The surface covered by this nanobody spanned part of a beta sheet and the helix beside it, on a BLUF domain-containing protein from Alphaproteobacteria. Hydrophobic side chains lay between sheet and helix, with acidic residues along one border and a lysine on the other. All structures, contacts and outcomes here came from a model that predicts structure, and real binding may differ.

Target sequence: MLTRLAYSSVARADLKEDDLQRIIQTCRDFNAAEEITGVLVYTGESFIQILEGTDRILDVVLAKIIADDRHYDIEILIRSEITKRAFSKWSMGFLILQDPDARRFTGLSSYSEILASLTDTWETQDSFITSCIKMLNHQMCLN

Starting nanobody: DVQLQASGGGSVQAGGSLRLSCVASQNIELFLKMGWYRQVPGSQRERVALITFVGTTYAGSVEGRFTISRDNAKNSIYLQMNNLKPEDSAVYYCRALGFRRYWGQGTQVTVSS

Backbone model:
Amino acid sequence: MLTRLAYSSVARADLKEDDLQRIIQTCRDFNAAEEITGVLVYTGESFIQILEGTDRILDVVLAKIIADDRHYDIEILIRSEITKRAFSKWSMGFLILQDPDARRFTGLSSYSEILASLTDTWETQDSFITSCIKMLNHQMCLN
Amino acid sequence: DVQLQASGGGSVQAGGSLRLSCVASQNIELFLKMGWYRQVPGSQRERVALITFVGTTYAGSVEGRFTISRDNAKNSIYLQMNNLKPEDSAVYYCRALGFRRYWGQGTQVTVSS
């Protein structure tokens, strides 16, 4: 059974650039091995992460997320059965919002490429992904 | 920047009603979740009511008495509070969650017995 899990969390205040790069690499390696797809969004203060995979594997990942001391105050946004992946091209897309130092990070994903892929399947996306598309479109207009 | 403006607090006797309002400075369809929290001095903020795309949820202590609602045209959410009790006295905060987390300033609700 294919499942989508999304959560928001507060990043630890002393989180450094190297911590973020390690998080991303670890996510991409694990996700590729376990057929997980998704995106991680960092705002400088918080994370939103969207994950797609089997229900069993997402339980394992969620336990790791809860145990990770690089963030806290984890809030589940959605967990639901899905029929089609929204982020099938990415083991873990990585976006940074409203950070003038974002150019220092390696491994950033193309904002417009992710949005275009989601938009190409607009009519098959559930209401959560539709809202993500609206939020990404809005953010692109501000940039 | 997104701003949330909460209003509608005040004093009321037990059994009375109040309606809280929260107006956002942007289209609220751009949030994944909105809701109301409350805090009594010396305690942590507690969730009161949430509204998402799939529906509404309530803390057990307010279920059946409080109703959260949304008006997209006015960029607002509301909390209708009926049959108020002294233990409902708190500062109430509006919250929105998109890619970032936003809090409004609090509005004081005081319920006297």
């Amino acid at each position: 059974m294919l499942t989508r899990l999304a959560y928001s969390s507060v990043a630890r205040a002393d989180l450094k650039e190297d911590d973020l790069q390690r998080i991303i690499q670890t996510c991409r390696d694990f996700n590729a091995a376990e057929e997980i797809t998704g995106v991680l969004v960092y705002t400088g203060e918080s994370f939103i992460q969207i994950l797609e995979g089997t229900d069993r594997i997402l339980d394992v990942v969620l336990a790791k997320i809860i145990a990770d001391d690089r963030h806290y105050d984890i809030e589940i946004l959605i967990r639901s059965e899905i029929t089609k992946r929204a982020f099938s091209k990415w083991s873990m897309g990585f976006l940074i919002l409203q950070d003038p130092d974002a150019r220092r990070f390696t491994g950033l994903s193309s904002y417009s490429e992710i949005l275009a892929s989601l938009t190409d399947t607009w009519e098959t996306q559930d209401s959560f992904i539709t809202s993500c598309i609206k939020m990404l479109n809005h953010q692109m207009c501000l940039n | 920047d997104v701003q949330l403006q909460a209003s509608g607090g005040g004093s009321v006797q037990a059994g009375g009603s109040l309606r809280l309002s929260c107006v956002a400075s942007q289209n609220i369809e751009l949030f994944l979740k909105m809701g109301w929290y409350r805090q009594v001095p010396g305690s942590q903020r507690e969730r009161v009511a949430l509204i998402t795309f799939v529906g509404t949820t309530y803390a057990g202590s307010v279920e059946g008495r409080f109703t959260i609602s949304r008006d997209n045209a006015k960029n607002s959410i509301y909390l209708q509070m009926n049959n108020l009790k002294p233990e409902d006295s708190a500062v109430y905060y509006c919250r929105a969650l998109g890619f970032r987390r936003y809090w409004g300033q609090g509005t004081q609700v005081t319920v006297s017995s």

Numbering runs sequentially along each chain, without an antibody scheme. At the start, the binder's CDR1 met the helix around target K134 and M135, CDR2 touched target S131, and CDR3 reached from the hydrophobic patch to target D73 and E75. Each trial was made on the best design so far, called the template, and compared with it.

Trial 1 made the replacement K33S in CDR1, and predicted affinity rose. The lysine had formed a salt bridge with target E75, hydrogen-bonded to the backbone of target I76 and rested against target L77. Serine made only a hydrogen bond to E75, but binder R47 now reached the backbone of target I74, and binder L50 settled against E75. The shorter side chain may have let its neighbours approach the sheet. K33S entered the template.

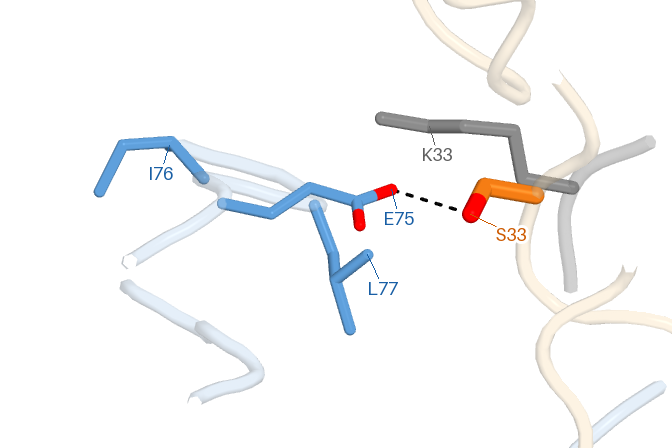
K33S, with the old side chain in gray, the new one in orange and target E75, I76 and L77 in blue. Each close-up shows one of several predicted models, with close polar atoms joined by dashes; the text goes by what most predictions agree on, which may be fewer bonds.

Trial 2 combined L32I in CDR1 with L97A in CDR3, and was predicted to weaken binding greatly. Binder L32 had lain among target I48, L77, F128 and M135, and binder L97 against target S8 and L77. The variant could not be placed reliably on the target. Reshaping one leucine and truncating the other may have spoiled the hydrophobic fit, though their effects could not be separated.

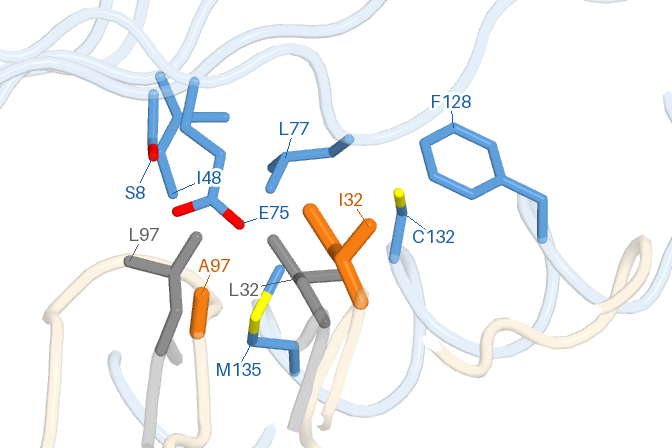
Binder replacements L32I and L97A, with target S8, I48, L77, F128 and M135.

In trial 3, T52S in CDR2 and F99L in CDR3 together improved predicted binding. Binder position 52 only grazed the target before and after. At position 99, leucine kept the phenylalanine's contacts with target L97 and M135, and touched target Q139 in place of V41 and L136. Binder R101 also lost contact with target S9. These exchanges did not clearly explain the gain or assign it to either replacement, and both were carried forward.

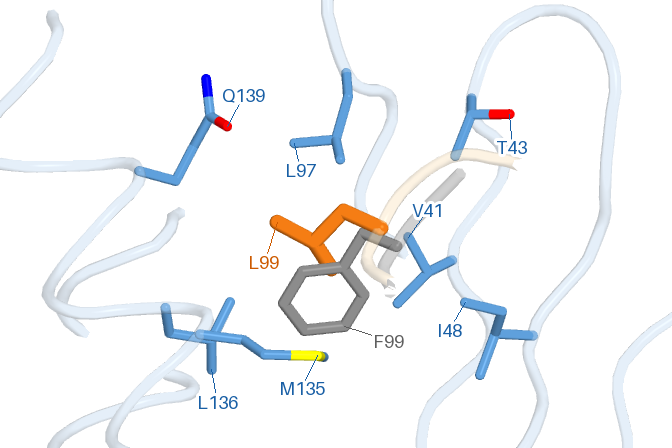
F99L among target V41, L97, M135, L136 and Q139.

Trial 4, L50F in CDR2, left predicted binding essentially unchanged. Either side chain lay against target E75, and an aromatic ring probably offered that acidic residue little more than leucine did. Binder S52 gained hydrogen bonds to the backbone of target I76 and L77, with no evident net benefit. The template kept leucine.

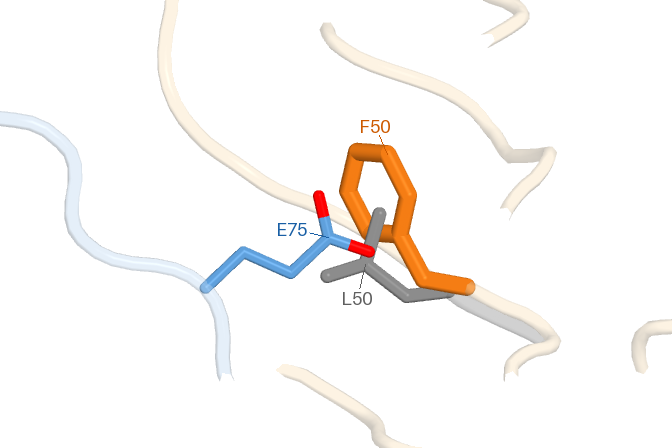
L50F beside target E75.

With R95N in CDR3, in trial 5, predicted affinity fell sharply. Arginine had formed a salt bridge with target E75, whereas the shorter, neutral asparagine found no lasting partner. Binder S33 lost its hydrogen bond to E75, binder Y37 lost one to target D73, and the salt bridge of binder R47 moved from D73 to E75. R95 therefore seemed to organize a wider polar network, and it was retained.

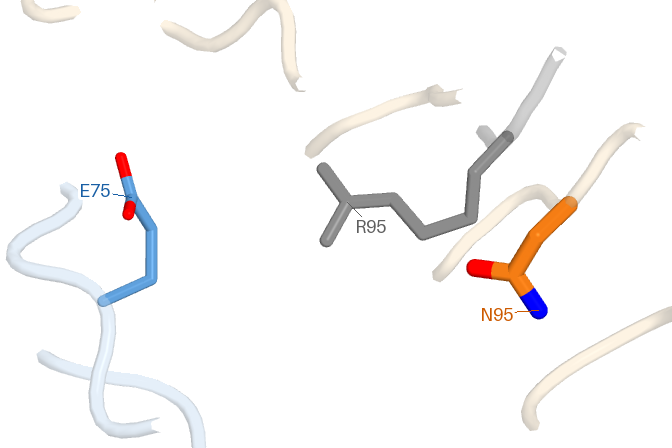
R95N beside target E75.

Trial 6 introduced L30I in CDR1, which was predicted to be advantageous. Leucine had touched target K134, and isoleucine added H138, one helical turn along. Nearby, binder E29 gained a salt bridge with K134 and a backbone hydrogen bond to target S131, which binder L32 now also touched. The beta-branched side chain may have seated the loop better on the helix, outweighing hydrogen bonds lost by binder Y37 and R101. This design became the template.

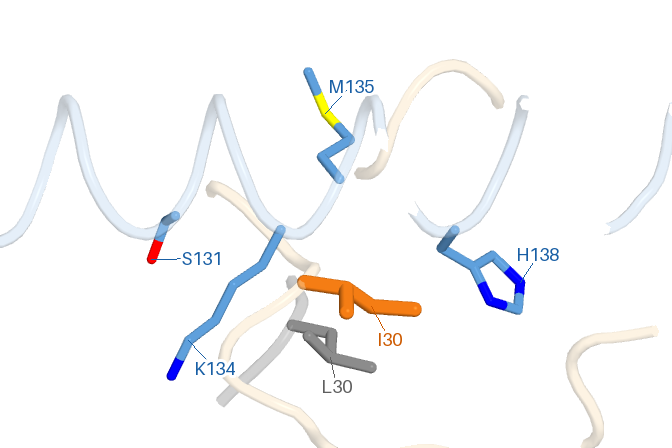
L30I with target S131, K134, M135 and H138.

Trial 7 tested R100H in CDR3, predicted to be tolerated without clear gain or loss. Arginine had rested on target Q98, while histidine only brushed target T43, L97 and Q139. The contact with Q98 thus appeared to contribute little. The replacement was not adopted.

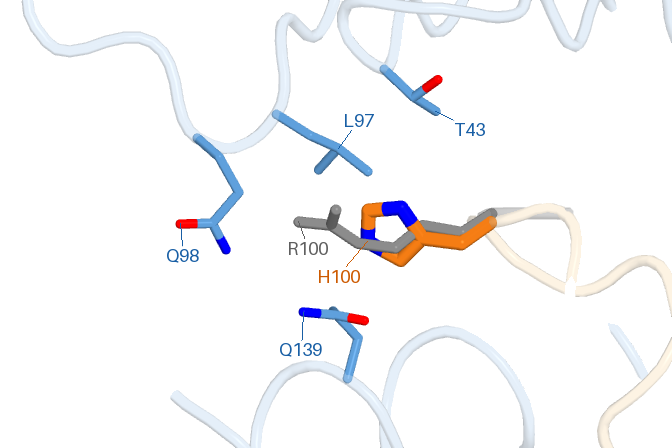
R100H near target T43, L97, Q98 and Q139.

Trial 8 paired E29D with S33L, both in CDR1, and predicted binding was reduced. Aspartate preserved the salt bridge with target K134, but the backbone hydrogen bond to target S131 disappeared. Leucine leaned on target L77 and could not supply serine's hydrogen bond to target E75. Binder R47 also exchanged its salt bridge with target D73 for one with E75. Either the shorter acid or the larger, nonpolar residue could have been responsible, and neither was kept.

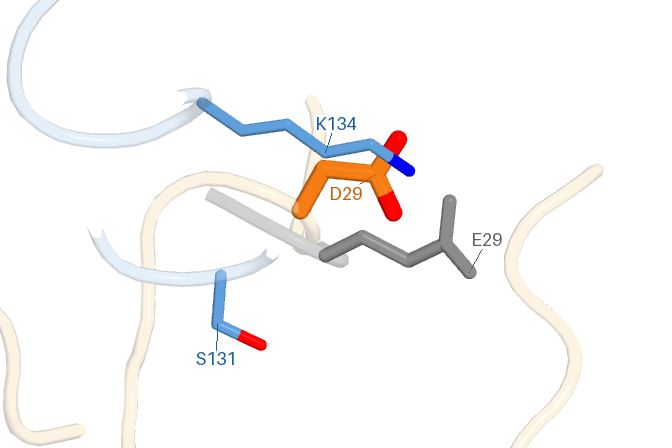
E29D with target S131 and K134.

In trial 9, S33L came with G98L in CDR3, a combination expected to hurt badly. In the template, binder S33 hydrogen-bonded to target E75, and binder G98 lay just within reach of target I48 and M135. No dependable bound arrangement emerged for the variant. The loss exceeded that in trial 8, suggesting that position 98 needed glycine's small size or flexibility, but G98L was never tested alone.

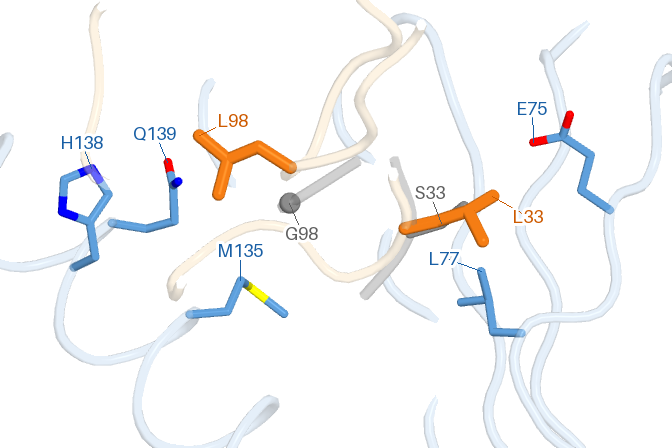
S33L and G98L with target E75, L77, M135, H138 and Q139.

Trial 10 made F53L in CDR2, and predicted affinity fell. Phenylalanine had bridged sheet and helix, contacting target I78, S127, F128 and S131 while its backbone hydrogen-bonded to that of target L77. Leucine retained only S127 and F128, and binder S52 also lost its hydrogen bond to L77. The broad ring was probably needed to span this gap, and it stayed in the template.

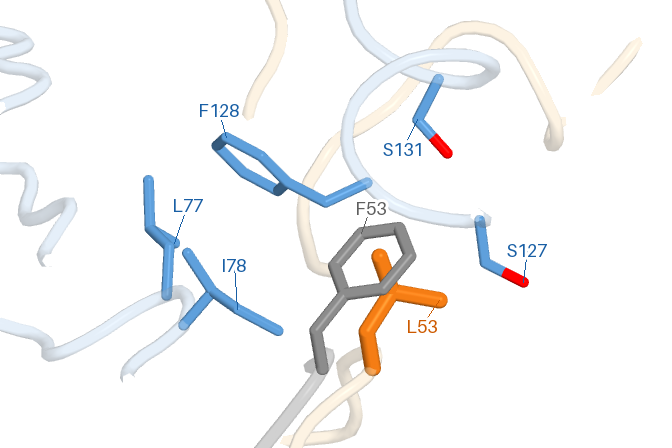
F53L with target L77, I78, S127, F128 and S131.

Trial 11 joined L32I in CDR1 to R101K in CDR3, and was predicted to be severely damaging. Lysine reproduced the arginine's contact with target V10 and salt bridge with target D73. The binder shifted, however, and its residue 32 left target L77, F128, S131 and M135 for I48 and Q139, while binder I30 left target K134 and H138. Together with trial 2, this cast suspicion on L32I without isolating it. Both replacements were dropped.

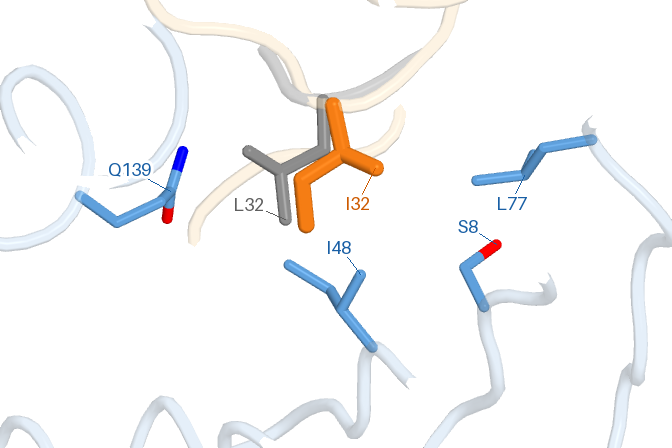
L32I with target S8, I48, L77 and Q139, the old binder laid onto the new pose.

The replacement in trial 12, S52R in CDR2, greatly reduced predicted binding. Serine had sat against target L77 and hydrogen-bonded to its backbone. Arginine still touched L77, and gained a salt bridge with target E75 and a hydrogen bond to the backbone of target I76. Yet binder F53 and V54 both lost their main-chain hydrogen bonds with L77. The long side chain apparently pried CDR2 off the strand, at a cost the new salt bridge did not repay. The template kept serine.

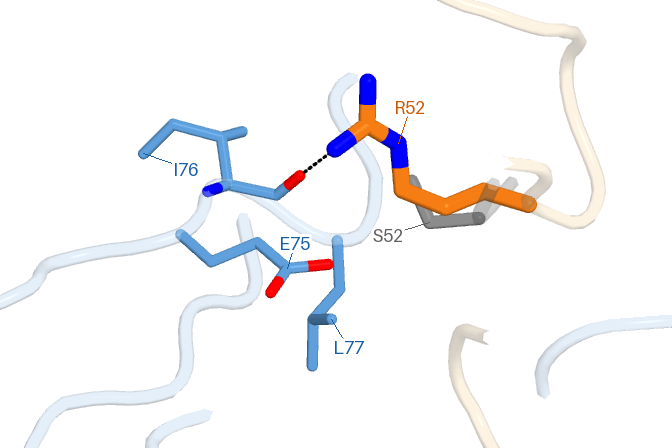
S52R with target E75, I76 and L77.

Trial 13 tried F53Y in CDR2, which was predicted to weaken binding. Tyrosine kept the contacts with target S127 and S131 but lost those with I78 and F128. Binder residues 52, 53 and 54 all lost their hydrogen bonds to the backbone of target L77. The added hydroxyl may have been hard to accommodate, and with trial 10 this suggested a site closely matched to phenylalanine, which was retained.

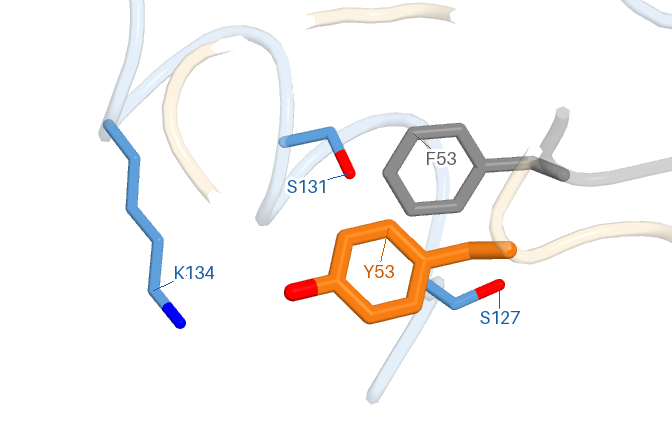
F53Y with target S127, S131 and K134, the old binder laid onto the new pose.

In trial 14, S52F in CDR2 made predicted affinity fall steeply. In place of serine's hydrogen bond to target L77, the ring met target I78, F128 and S131, the partners of binder F53 in the template. The binder moved, and its E29 and I30 lost hold of target K134. As with arginine, bulk at position 52 seemed incompatible with the template's fit, and the replacement was discarded.

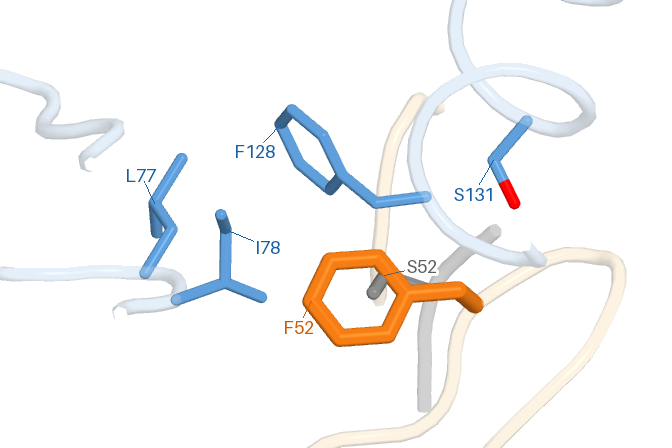
S52F with target L77, I78, F128 and S131, the old binder laid onto the new pose.

Trial 15 put L99S and R101E into CDR3, and predicted binding was much reduced. Binder L99 had contacted target L97, M135, L136 and Q139, while binder R101 touched target V10 and paired with target D73. The variant's placement was too uncertain to read contacts from. Serine removed hydrophobic surface and glutamate would be expected to repel D73, so either could have contributed. Neither was carried forward.

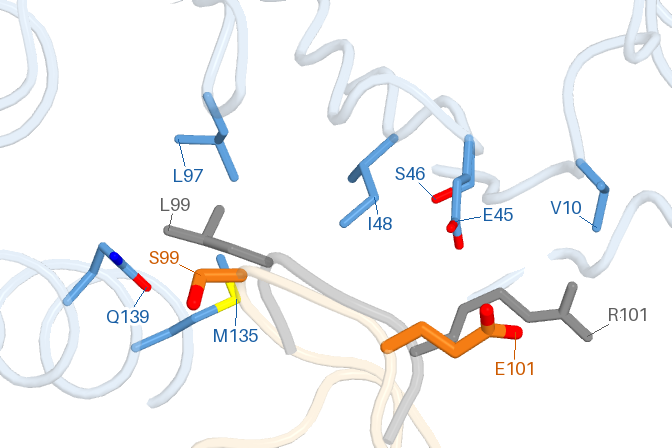
L99S and R101E with target V10, E45, L97, M135 and Q139, the variant laid onto the template's pose.

Trial 16 combined E29Y in CDR1 with R95K in CDR3, and was expected to hurt considerably. Tyrosine lay against target K134 but lacked glutamate's salt bridge to it and the backbone hydrogen bond to target S131. Lysine maintained the salt bridge with target E75, yet binder S33 lost its hydrogen bond to E75, as in trial 5, and binder R47 lost one to the backbone of target D73. Charge alone may not have sufficed at position 95, although E29Y could also have caused the loss. The template stood.

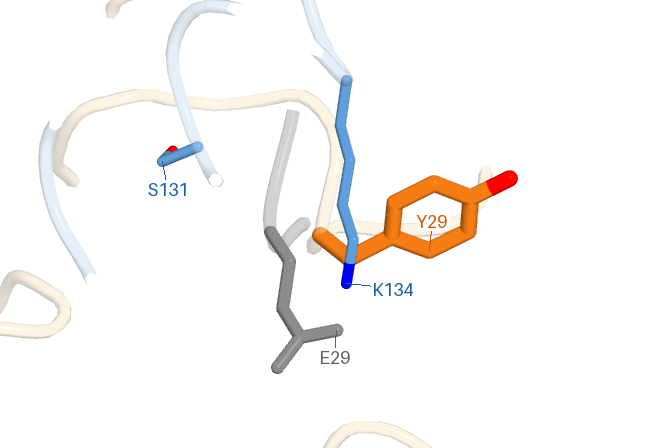
E29Y with target S131 and K134.

The best design was the template from trial 6, carrying K33S, T52S, F99L and L30I. Its predicted binding was greatly improved over the start, and its interface was modelled with confidence.

Final nanobody: DVQLQASGGGSVQAGGSLRLSCVASQNIEIFLSMGWYRQVPGSQRERVALISFVGTTYAGSVEGRFTISRDNAKNSIYLQMNNLKPEDSAVYYCRALGLRRYWGQGTQVTVSS

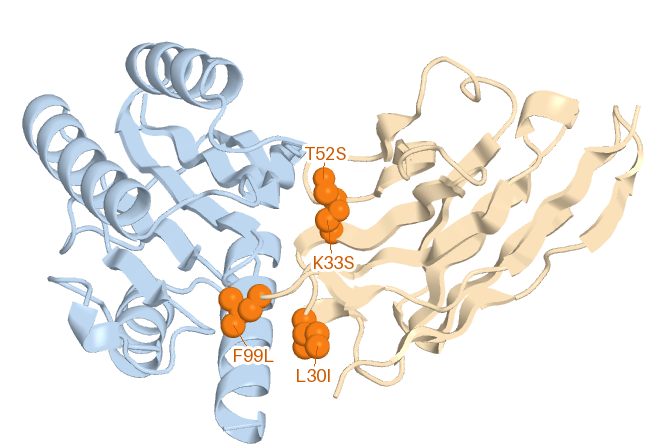
The whole final complex, with the target in pale blue, the binder in pale orange and side chains that differ from the start as orange spheres.

Overall, the predictions favored a binder that engaged the target's acidic border, the strand around target L77 and the helix together. At the border, they favored arginines at binder positions 47 and 101 against target D73, and R95 with a small, polar S33 against target E75. Along the strand, they favored a small residue at binder position 52 and phenylalanine at 53, leaving the backbones of binder F53 and V54 free to pair with L77. Leucines at binder positions 32, 97 and 99 covered the hydrophobic patch, while binder E29 and I30 held the helix at target K134 and, for I30, H138. Binder positions 50 and 100 each tolerated the one alternative tried.

The predictions disfavored bulk at binder position 52, leucine or tyrosine at 53, and a short, neutral residue at 95. On the weaker evidence of paired replacements, they also disfavored isoleucine at 32, leucine at 33 or 98, small residues at 97 or 99, an acid at 101 and the loss of glutamate at 29. New side-chain contacts were not expected to help when they cost the backbone pairing with target L77.